The target is a Sel1 repeat-containing protein from Flavobacteriales, or possibly one domain of it: MINKNYWLLFLVLFCSCKNNKKNIKTNNDTVKAQSQSNILDSAKTITNSPSTSDYKLLSKKALNGNEDAYDELFYIFMDSNKMERTDSLMIYAKVMAEKFNYKKAYLDYFKALCEKYDIEANYPYYNIVDISKMPEDSKKAATKWLNKMLEKKIITKEQFDSIKK

The starting binder is an antibody Fv with a heavy and a light chain: VH: QVQLKQSGPGLVQPSQSLSITCTVSGFSLTEYAVHWVRQSPGKGLEWLGVISSAGSTKYNTPFTSRLSINKDNSKSQVFFKMNSLQSNDTAIYYCARSLLAGASYLDYWGQGTLVTVSA VL: DILLTQSPVILSVSPGERVSFSCRASQSVKQRLHWYQQRTNGSPRLLIKYADKLMDGIPSRFSGSGSGTDFTLSINSVESEDIADYYCQQGSGSSFTFGAGTKLELK

This is the structural model for those sequences.
Amino acid sequence: MINKNYWLLFLVLFCSCKNNKKNIKTNNDTVKAQSQSNILDSAKTITNSPSTSDYKLLSKKALNGNEDAYDELFYIFMDSNKMERTDSLMIYAKVMAEKFNYKKAYLDYFKALCEKYDIEANYPYYNIVDISKMPEDSKKAATKWLNKMLEKKIITKEQFDSIKK
Amino acid sequence: QVQLKQSGPGLVQPSQSLSITCTVSGFSLTEYAVHWVRQSPGKGLEWLGVISSAGSTKYNTPFTSRLSINKDNSKSQVFFKMNSLQSNDTAIYYCARSLLAGASYLDYWGQGTLVTVSA
Amino acid sequence: DILLTQSPVILSVSPGERVSFSCRASQSVKQRLHWYQQRTNGSPRLLIKYADKLMDGIPSRFSGSGSGTDFTLSINSVESEDIADYYCQQGSGSSFTFGAGTKLELK
């Protein structure tokens, strides 16, 4: 139960931008995050959640372009709450996509952005996606991201056109 | 290049101890976990335990009373010790690497150490 | 512990044929199912992680699919170098388990 609240706190700050107003938009439900508690030696790693030290290691590696570390974080976040599946994942996916050209991360970012606004996105069924419901600023950002995916041939023109904007 | 090299094969008398050293290169033991897995005709591939990057250990339940895993980060070595061997402990023993101690896959494996426990 | 049941025990095929290996978990492992190849006298080699992610250096004729409890490894055109045993593996917090393996042989 308690194991995930500590993760959020530890991640927050390396927007590396420790001095540029890293205006972190915290969700009020972070308090109920998962548990940490390592009561004894290794006994509690029996939970399906990674330890704090494992998480810090994965975070560092993913932000430096390690695809295996990113994939581990992806599956950890997918097993967690909505904020981790969306806002937290998007931080890593954006870096992996834009800085390191990881194709999977482009798709992961867009799907997470859709979930953030309760829009169904289920690859490869692009025709069910309707971003017209997003707030205008978010819709502009999503459209810009979709154009990047089209330009990099991560999605086809047909797929791009099928998404309702 | 990621490599895990294990100390050579062994013949062990019943009730004696087995020791295997896994020497790693191409990665740091402070960044990766090392698992031990054995393979036998009767039980196939069987996970024995792990030492995490931070040095914490976890052992598969049947082995908790007789298995010890330690490491020396500066020498890039992981030490496997198992006590009270019997004939059904005859197997090939592997060390293998993962990013995480739990919920993970084993991306690089040692060459294996054949251990024969005499009848 | 989560039991992984692999079938069949042996696959006999001709070169160039498509082959599929089955792995069934006793409870859901979501997508945390991994596949290994082991050639005679060799160590296991990771082929696929998380059900469907092909590892670097593994030929594209290998693919994986499935989630939950039913998983498949496929080779779309078997080559002689593919003769090996194939194992599935899951890792949930308390322990790792492996299937008993499927042996691939050529006719």
């Amino acid at each position: 139960m308690i194991n995930k609240n500590y993760w959020l706190l530890f991640l927050v700050l390396f927007c590396s931008c420790k001095n540029n107003k890293k205006n972190i938009k915290t969700n009020n439900d972070t308090v109920k995050a998962q548990s940490q508690s390592n009561i004894l030696d290794s006994a509690k790693t029996i939970t399906n959640s990674p330890s704090t030290s494992d998480y810090k290691l994965l975070s560092k590696k993913a932000l430096n372009g390690n695809e295996d570390a990113y994939d581990e974080l992806f599956y950890i976040f997918m097993d967690s709450n909505k904020m981790e599946r969306t806002d937290s994942l998007m931080i890593y996916a954006k870096v992996m996509a834009e800085k390191f050209n990881y194709k999977k991360a482009y798709l992961d970012y867009f799907k997470a952005l859709c979930e953030k606004y309760d829009i169904e996105a289920n690859y490869p069924y692009y025709n069910i996606v309707d971003i017209s419901k997003m707030p205008e600023d978010s819709k502009k950002a999503a459209t810009k991201w979709l154009n990047k995916m089209l330009e990099k041939k991560i999605i086809t023109k047909e797929q791009f056109d099928s998404i309702k904007k | 290049q990621v490599q895990l090299k294990q100390s050579g094969p062994g013949l062990v008398q019943p009730s004696q101890s087995l020791s295997i050293t896994c020497t790693v290169s191409g990665f740091s033991l402070t960044e990766y976990a090392v698992h031990w897995v054995r393979q036998s005709p009767g039980k196939g591939l069987e996970w024995l335990g792990v030492i995490s990057s931070a040095g914490s250990t976890k052992y598969n339940t049947p082995f908790t009373s007789r298995l010890s895993i330690n490491k020396d980060n500066s020498k890039s070595q992981v030490f496997f010790k198992m006590n009270s061997l019997q004939s059904n402990d005859t197997a090939i023993y592997y060390c293998a690497r993962s990013l995480l101690a739990g919920a993970s896959y084993l991306d690089y494996w040692g060459q294996g150490t054949l251990v024969t426990v005499s009848a | 512990d989560i039991l992984l049941t692999q079938s069949p025990v042996i696959l006999s095929v001709s070169p160039g044929e498509r082959v599929s290996f089955s792995c069934r978990a006793s409870q859901s492992v979501k997508q945390r199912l991994h596949w290994y190849q082991q050639r005679t006298n060799g160590s296991p080699r990771l082929l696929i992680k998380y059900a469907d992610k092909l590892m670097d250096g593994i030929p594209s004729r290998f693919s994986g699919s499935g989630s939950g409890t039913d998983f498949t490894l496929s080779i779309n055109s078997v080559e002689s170098e593919d003769i090996a045993d194939y194992y599935c593996q899951q890792g949930s917090g308390s322990s790792f388990t492996f299937g008993a393996g499927t042996k691939l042989e050529l006719k």

The site is mostly helical. On the target, Leu57, Leu58, Ala69 and Tyr75 offer nonpolar surface amid the acidic Asp54, Asp68, Asp71, Glu72 and Asp79 and the basic Lys61 and Lys104. Every structure and binding outcome here is computed rather than measured. Numbering runs sequentially along each chain, and binder residues are always marked heavy or light.

Problem: Which way does predicted affinity move with heavy L100K and light Q31I?

Solution: Sharply downward. In the starting design, heavy Leu100 in CDR-H3 rests against the target's Asp54 and Leu58, and light Gln31 in CDR-L1 against Tyr75. The variant has no reliable pose. Burying a charge beside Leu58 could be costly, but either substitution may be responsible.

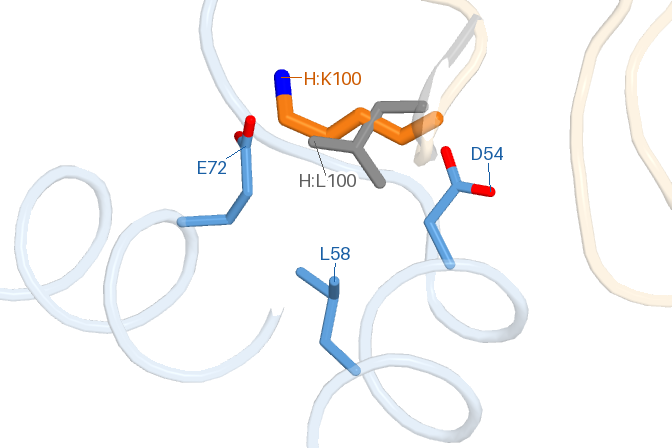
Heavy L100K laid onto the earlier pose near target Asp54, Leu58 and Glu72, with the old side chain gray, the new one orange and target residues blue. Here and below, any dashes link polar atoms that lie close in one sampled model; some don't hold up in repeat predictions, and the text doesn't count them.

Problem: True or false: with heavy E31L/Y32H, predicted binding falls below the running best.

Solution: True, far below. In CDR-H1, heavy Glu31 touches the target's Leu57 and forms a salt bridge with Lys61, which heavy Tyr32 also leans on. Leucine cannot keep that charge pair, and histidine offers a smaller ring. With no dependable pose, their effects cannot be separated.

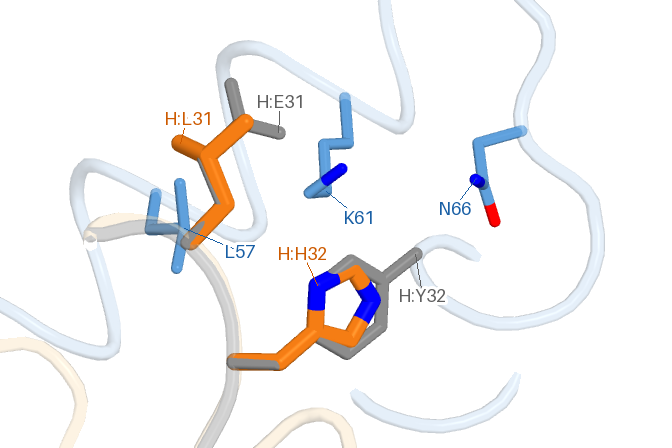
Heavy E31L/Y32H laid onto the earlier pose near target Leu57, Lys61 and Asn66.

Problem: Is the design predicted to be a worse binder after heavy S56T?

Solution: No, it binds about the same. Neither serine nor threonine at this CDR-H2 position holds a steady contact, so the added methyl group has little to act on. The pose moves and heavy Tyr32 leaves the target's Lys61, at no apparent cost. The starting design stays.

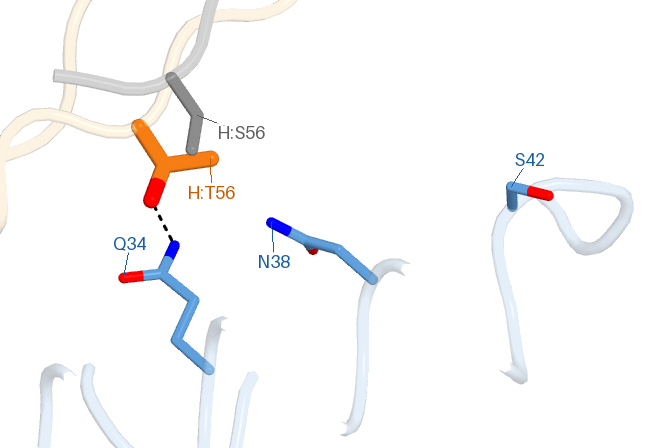
Heavy S56T with target Gln34, Asn38 and Ser42.

Problem: Could you say whether heavy S53N is favourable for predicted binding?

Solution: It is neutral, and is not kept. Heavy Ser53 in CDR-H2 only grazes the target's Asp54 and Leu57. Asparagine does the same despite a shift in pose, so its amide seems to find no useful partner.

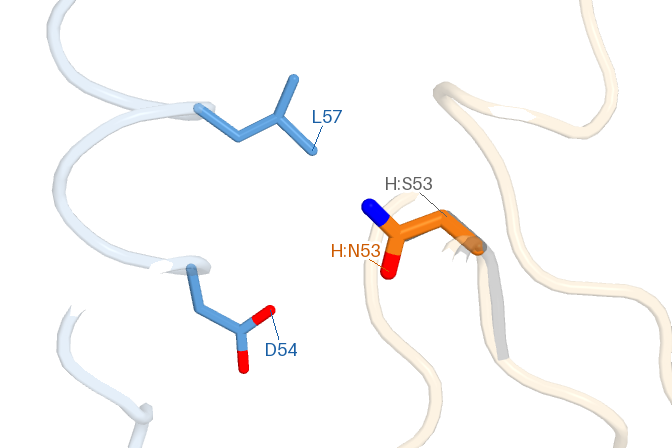
Heavy S53N near target Asp54 and Leu57, with the old binder laid onto the new pose.

Problem: After heavy Y105K, how well is the design expected to bind?

Solution: Probably about as well as before. Heavy Tyr105 in CDR-H3 brushes the target's Asp68 and Glu72. Lysine might seem suited to these acids, but it only skims Asp68 and forms no salt bridge. Heavy Tyr32 also loses Lys61, and heavy Leu99 loses Asp68. The tyrosine stays.

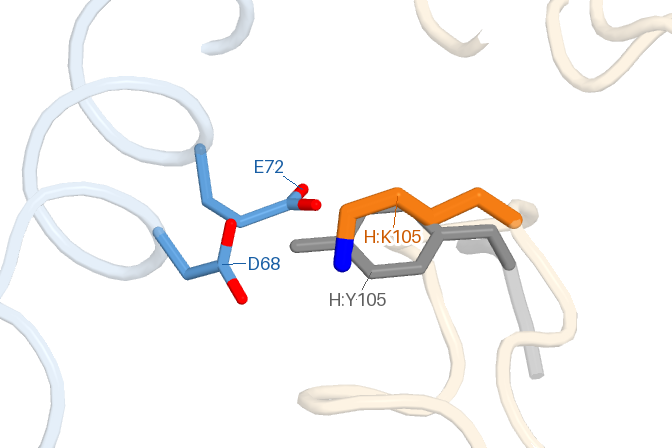
Heavy Y105K with target Asp68 and Glu72.

Problem: Where does heavy K58S take the predicted affinity?

Solution: Nowhere; it stays put. Heavy Lys58 in CDR-H2 has only glancing contact with the target's Ala43 and Ile46, and serine has no lasting contact. As the pose shifts, heavy Tyr32 leaves Lys61 and heavy Asp107 moves away from the like-charged Asp68, changes that may offset each other. The running best is unchanged.

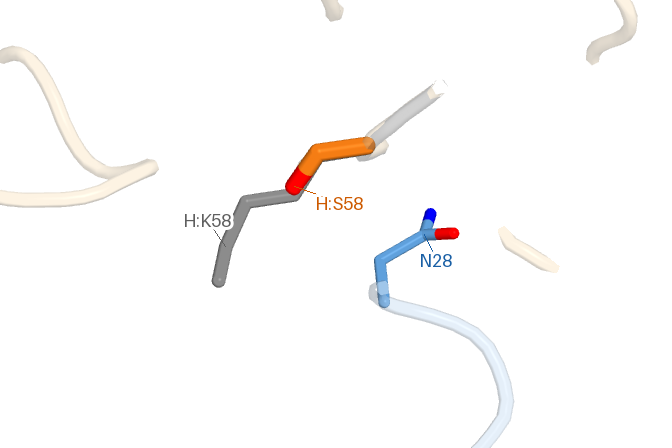
Heavy K58S with target Asn28, the old binder laid onto the new pose.

Problem: True or false: with light K53M, the design is predicted to bind less well than the running best.

Solution: False; it binds better, and the substitution is carried forward. Light Lys53 in CDR-L2 makes a salt bridge with the target's Asp71 and a hydrogen bond to Tyr102. Methionine gives these up and lies against Asp71 and Lys104, while heavy Tyr32 again releases Lys61. A neutral chain plausibly fits better beside the positive Lys104, especially as light Lys49 already pairs with Asp71.

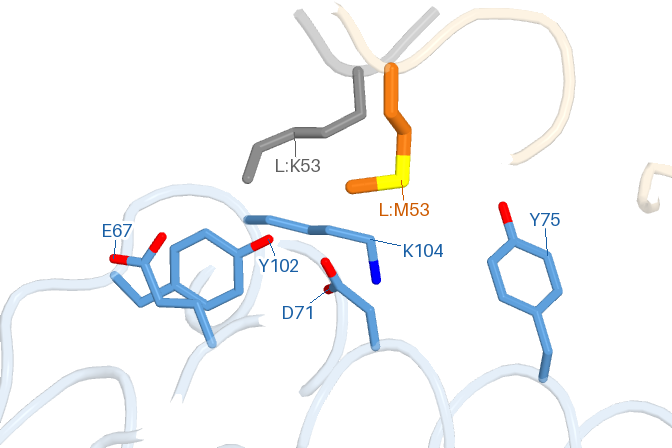
Light K53M with target Asp71, Tyr102 and Lys104.

Problem: Does light R32H/K49R make a worse binder than the running best, as modelled?

Solution: Yes, it binds worse and is dropped. Light Arg32 in CDR-L1 hydrogen-bonds to the backbone of the target's Tyr75 and forms a salt bridge with Asp79. The shorter, mostly neutral histidine keeps only a hydrogen bond to Asp79. At light framework position 49, arginine preserves lysine's salt bridges to Asp68 and Asp71. That points toward R32H, although the pose shifts and neither substitution is tested alone.

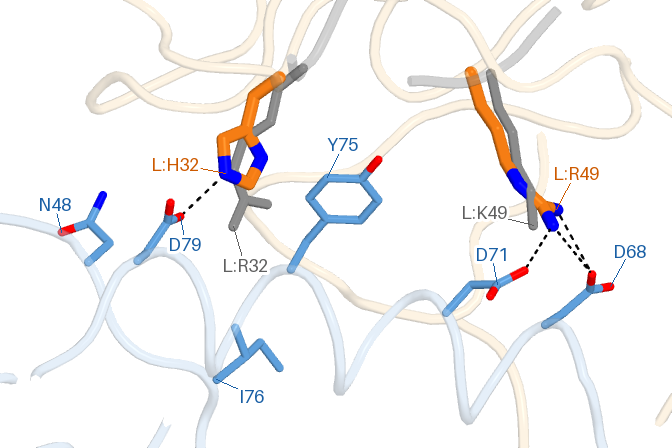
Light R32H/K49R with target Asp68, Asp71, Tyr75 and Asp79.

Problem: Do the predictions count heavy T30R and light Y50L as a favourable change?

Solution: No, a strongly unfavourable one. Heavy Thr30 in CDR-H1 hardly reaches the target's Leu57, whereas light Tyr50 in CDR-L2 hydrogen-bonds to Glu72 and lies against both Glu72 and Tyr75. The variant settles into no trustworthy pose. Losing the ring is the likelier cause, but the bulky, charged arginine may contribute.

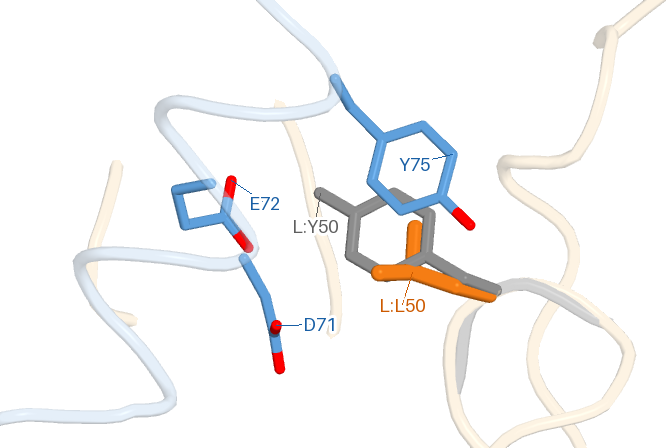
Light Y50L laid onto the earlier pose near target Asp71, Glu72 and Tyr75.

Problem: How well should the design bind after light S94N?

Solution: Probably much as before, so the serine stays. Light Ser94 in CDR-L3 skims the target's Thr45 and Ile46, and asparagine skims Lys44 and Thr45. Trading small polar side chains at this fringe appears to matter little.

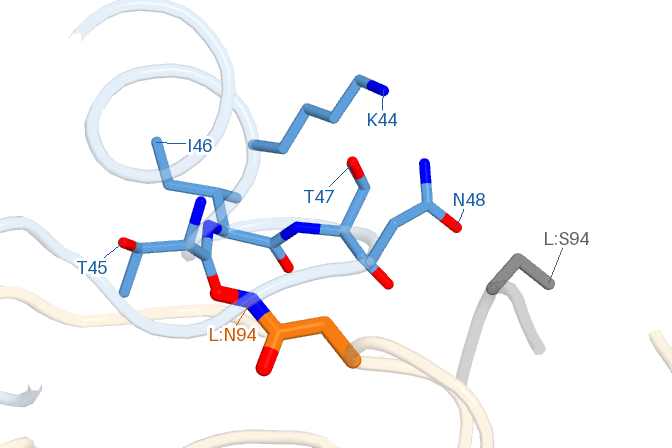
Light S94N near target Lys44, Thr45 and Ile46, with the old binder laid onto the new pose.

Problem: In which direction does computed affinity move with light Q31I/G93M?

Solution: Steeply downward, with no convincing pose. Light Gln31 lies against the target's Tyr75, while light Gly93 in CDR-L3 has no steady contact in the running best. Both variants containing Q31I fare badly, so branched isoleucine may fit poorly here, but each carries a second substitution.

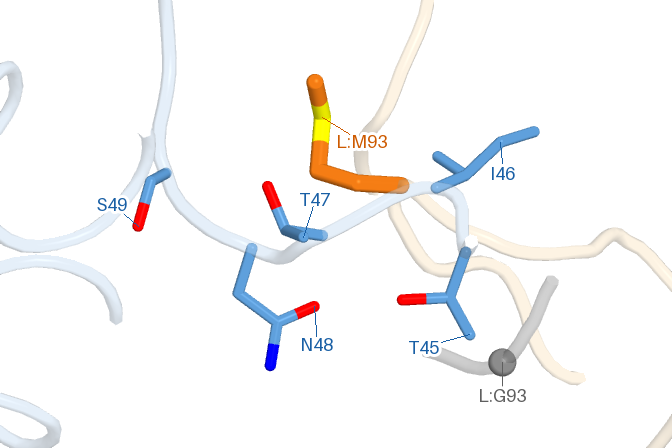
Light G93M laid onto the earlier pose near target Thr45, Ile46, Thr47, Asn48 and Ser49.

Problem: True or false: heavy L100V leaves predicted binding weaker than the running best.

Solution: False; it is stronger, and this variant becomes the running best. Valine keeps leucine's contacts with the target's Asp54 and Leu58 and adds Leu57. The pose shifts, and the backbones of heavy Ala101 and Gly102 now hydrogen-bond to Asp54. Heavy Glu31 trades its salt bridge and packing with Lys61 for a backbone hydrogen bond, and heavy Lys58 leaves Ile46. The shorter side chain probably lets CDR-H3 sit closer while still covering the nonpolar patch.

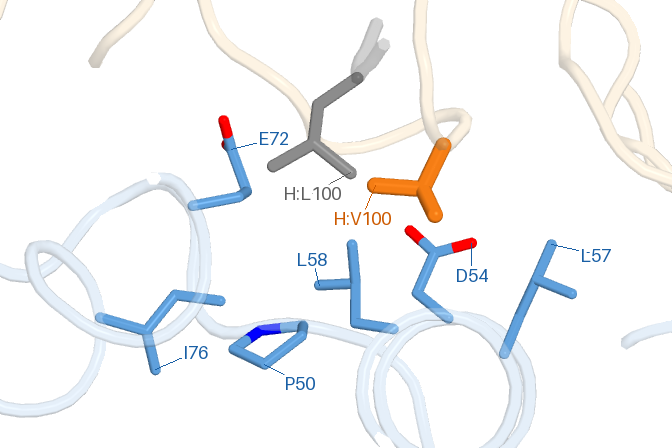
Heavy L100V with target Asp54, Leu57 and Leu58.

Problem: With heavy A103S and light Y50F, is predicted binding worse than for the running best?

Solution: No, it is better, and both are kept. Heavy Ala103 in CDR-H3 only brushes the target's Glu72, but serine hydrogen-bonds to it. Light Phe50 gives up tyrosine's hydrogen bond to Glu72 and packs against Asp71, Glu72 and Tyr75. Heavy Leu99 and Tyr105 also close in on Glu72. In effect, the hydroxyl serving Glu72 moves from one chain to the other, and neither substitution can take sole credit.

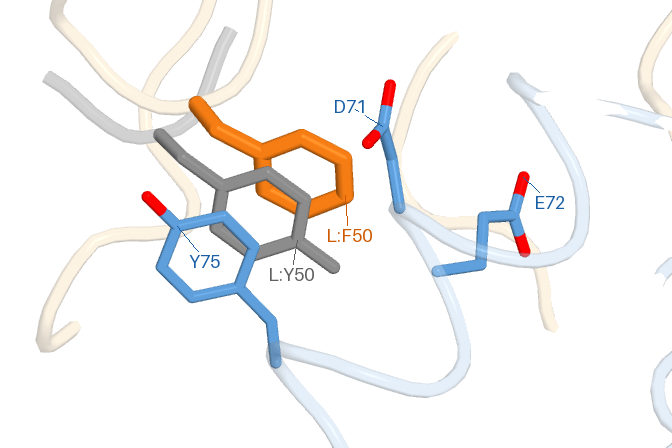
Light Y50F with target Asp71, Glu72 and Tyr75.

Problem: Would you call heavy L99F favourable for computed binding?

Solution: No, it is very unfavourable and is discarded. Heavy Leu99 in CDR-H3 nestles among the target's Leu58, Asp68, Ala69 and Glu72. Phenylalanine keeps Leu58 and Ala69 but exchanges the acids for Lys61 and Asn66. Light Phe50 also loses Asp71 and Glu72, suggesting that the ring is too large for this spot and disturbs the neighbouring packing.

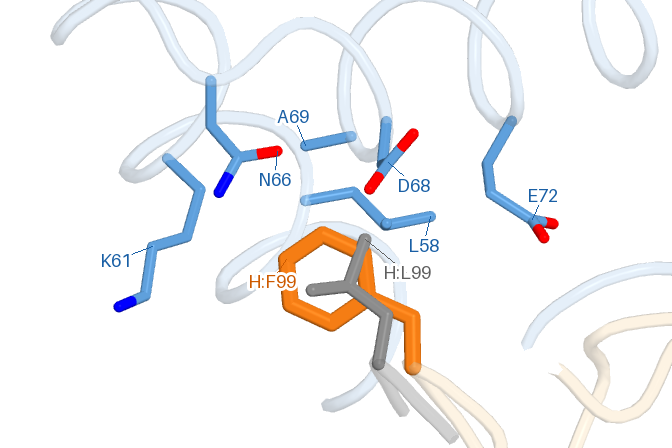
Heavy L99F with target Leu58, Lys61, Asn66, Asp68, Ala69 and Glu72.

Problem: After light G93L, how does predicted binding compare?

Solution: It is probably about as good as before, and the glycine stays. Light Gly93 makes no steady contact, and leucine just grazes the target's Ser49. The pose shifts and heavy Tyr105 gains a hydrogen bond to Glu72, without clear benefit. Tolerance of a large side chain here adds to the suspicion of Q31I, though leucine is not methionine.

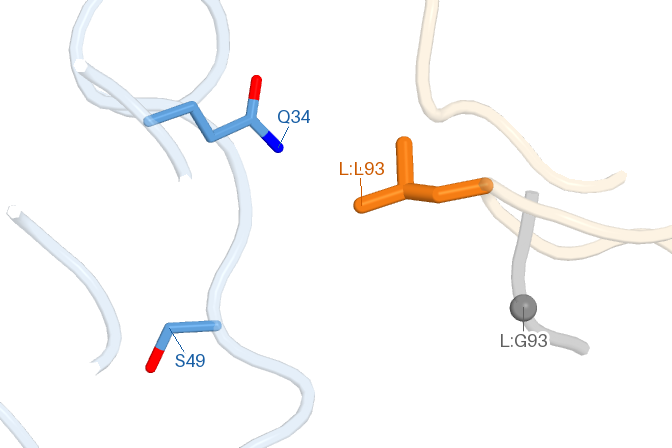
Light G93L with target Gln34 and Ser49, the old binder laid onto the new pose.

Problem: Which way does light F50L send the predicted affinity?

Solution: A long way down. Leucine still reaches the target's Asp71 and Tyr75 but loses phenylalanine's contact with Glu72. In the shifted pose, heavy Leu99 leaves Glu72, heavy Val100 leaves Leu57, light Arg32 stops packing against Tyr75, and heavy Asp107 approaches the like-charged Asp68. Together with the earlier Y50L variant, this suggests that the position needs a flat aromatic ring.

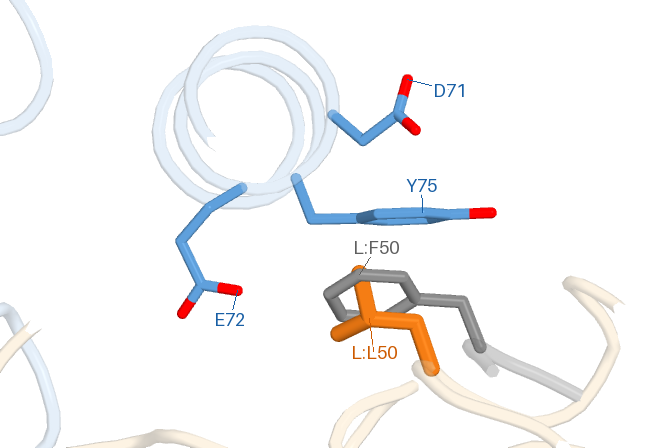
Light F50L with target Asp71, Glu72 and Tyr75.

The best design overall carries heavy L100V/A103S and light Y50F/K53M, and is predicted to bind far better than the start, with a confidently modelled interface: VH: QVQLKQSGPGLVQPSQSLSITCTVSGFSLTEYAVHWVRQSPGKGLEWLGVISSAGSTKYNTPFTSRLSINKDNSKSQVFFKMNSLQSNDTAIYYCARSLVAGSSYLDYWGQGTLVTVSA VL: DILLTQSPVILSVSPGERVSFSCRASQSVKQRLHWYQQRTNGSPRLLIKFADMLMDGIPSRFSGSGSGTDFTLSINSVESEDIADYYCQQGSGSSFTFGAGTKLELK

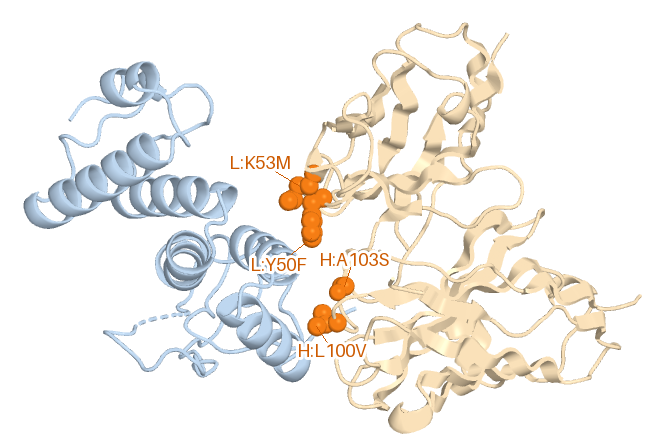
The final complex, with the target pale blue, the binder pale orange and side chains that differ from the start as orange spheres.

The predictions favour an interface carried by CDR-H3 and by the light chain around CDR-L1 and CDR-L2. They prefer leucine to phenylalanine at heavy 99, and a compact valine at heavy 100 against the target's Leu57 and Leu58, with the adjoining backbone bonded to Asp54. Around the target's Glu72 and Tyr75, they favour an aromatic ring at light 50, best as phenylalanine paired with serine at heavy 103.

Positive charge seems most useful where it has a direct partner, as with light Lys49 at the target's Asp68 and Asp71, and light Arg32 at Asp79. Near the target's Lys104, a neutral methionine at light 53 does better than lysine. The clearest things to avoid are a bulky ring at heavy 99 and leucine at light 50. Replacing light Gln31, light Arg32 or heavy Glu31 and Tyr32 also looks risky, though that evidence comes only from paired substitutions. The single substitutions tried in CDR-H2 and CDR-L3 make little predicted difference.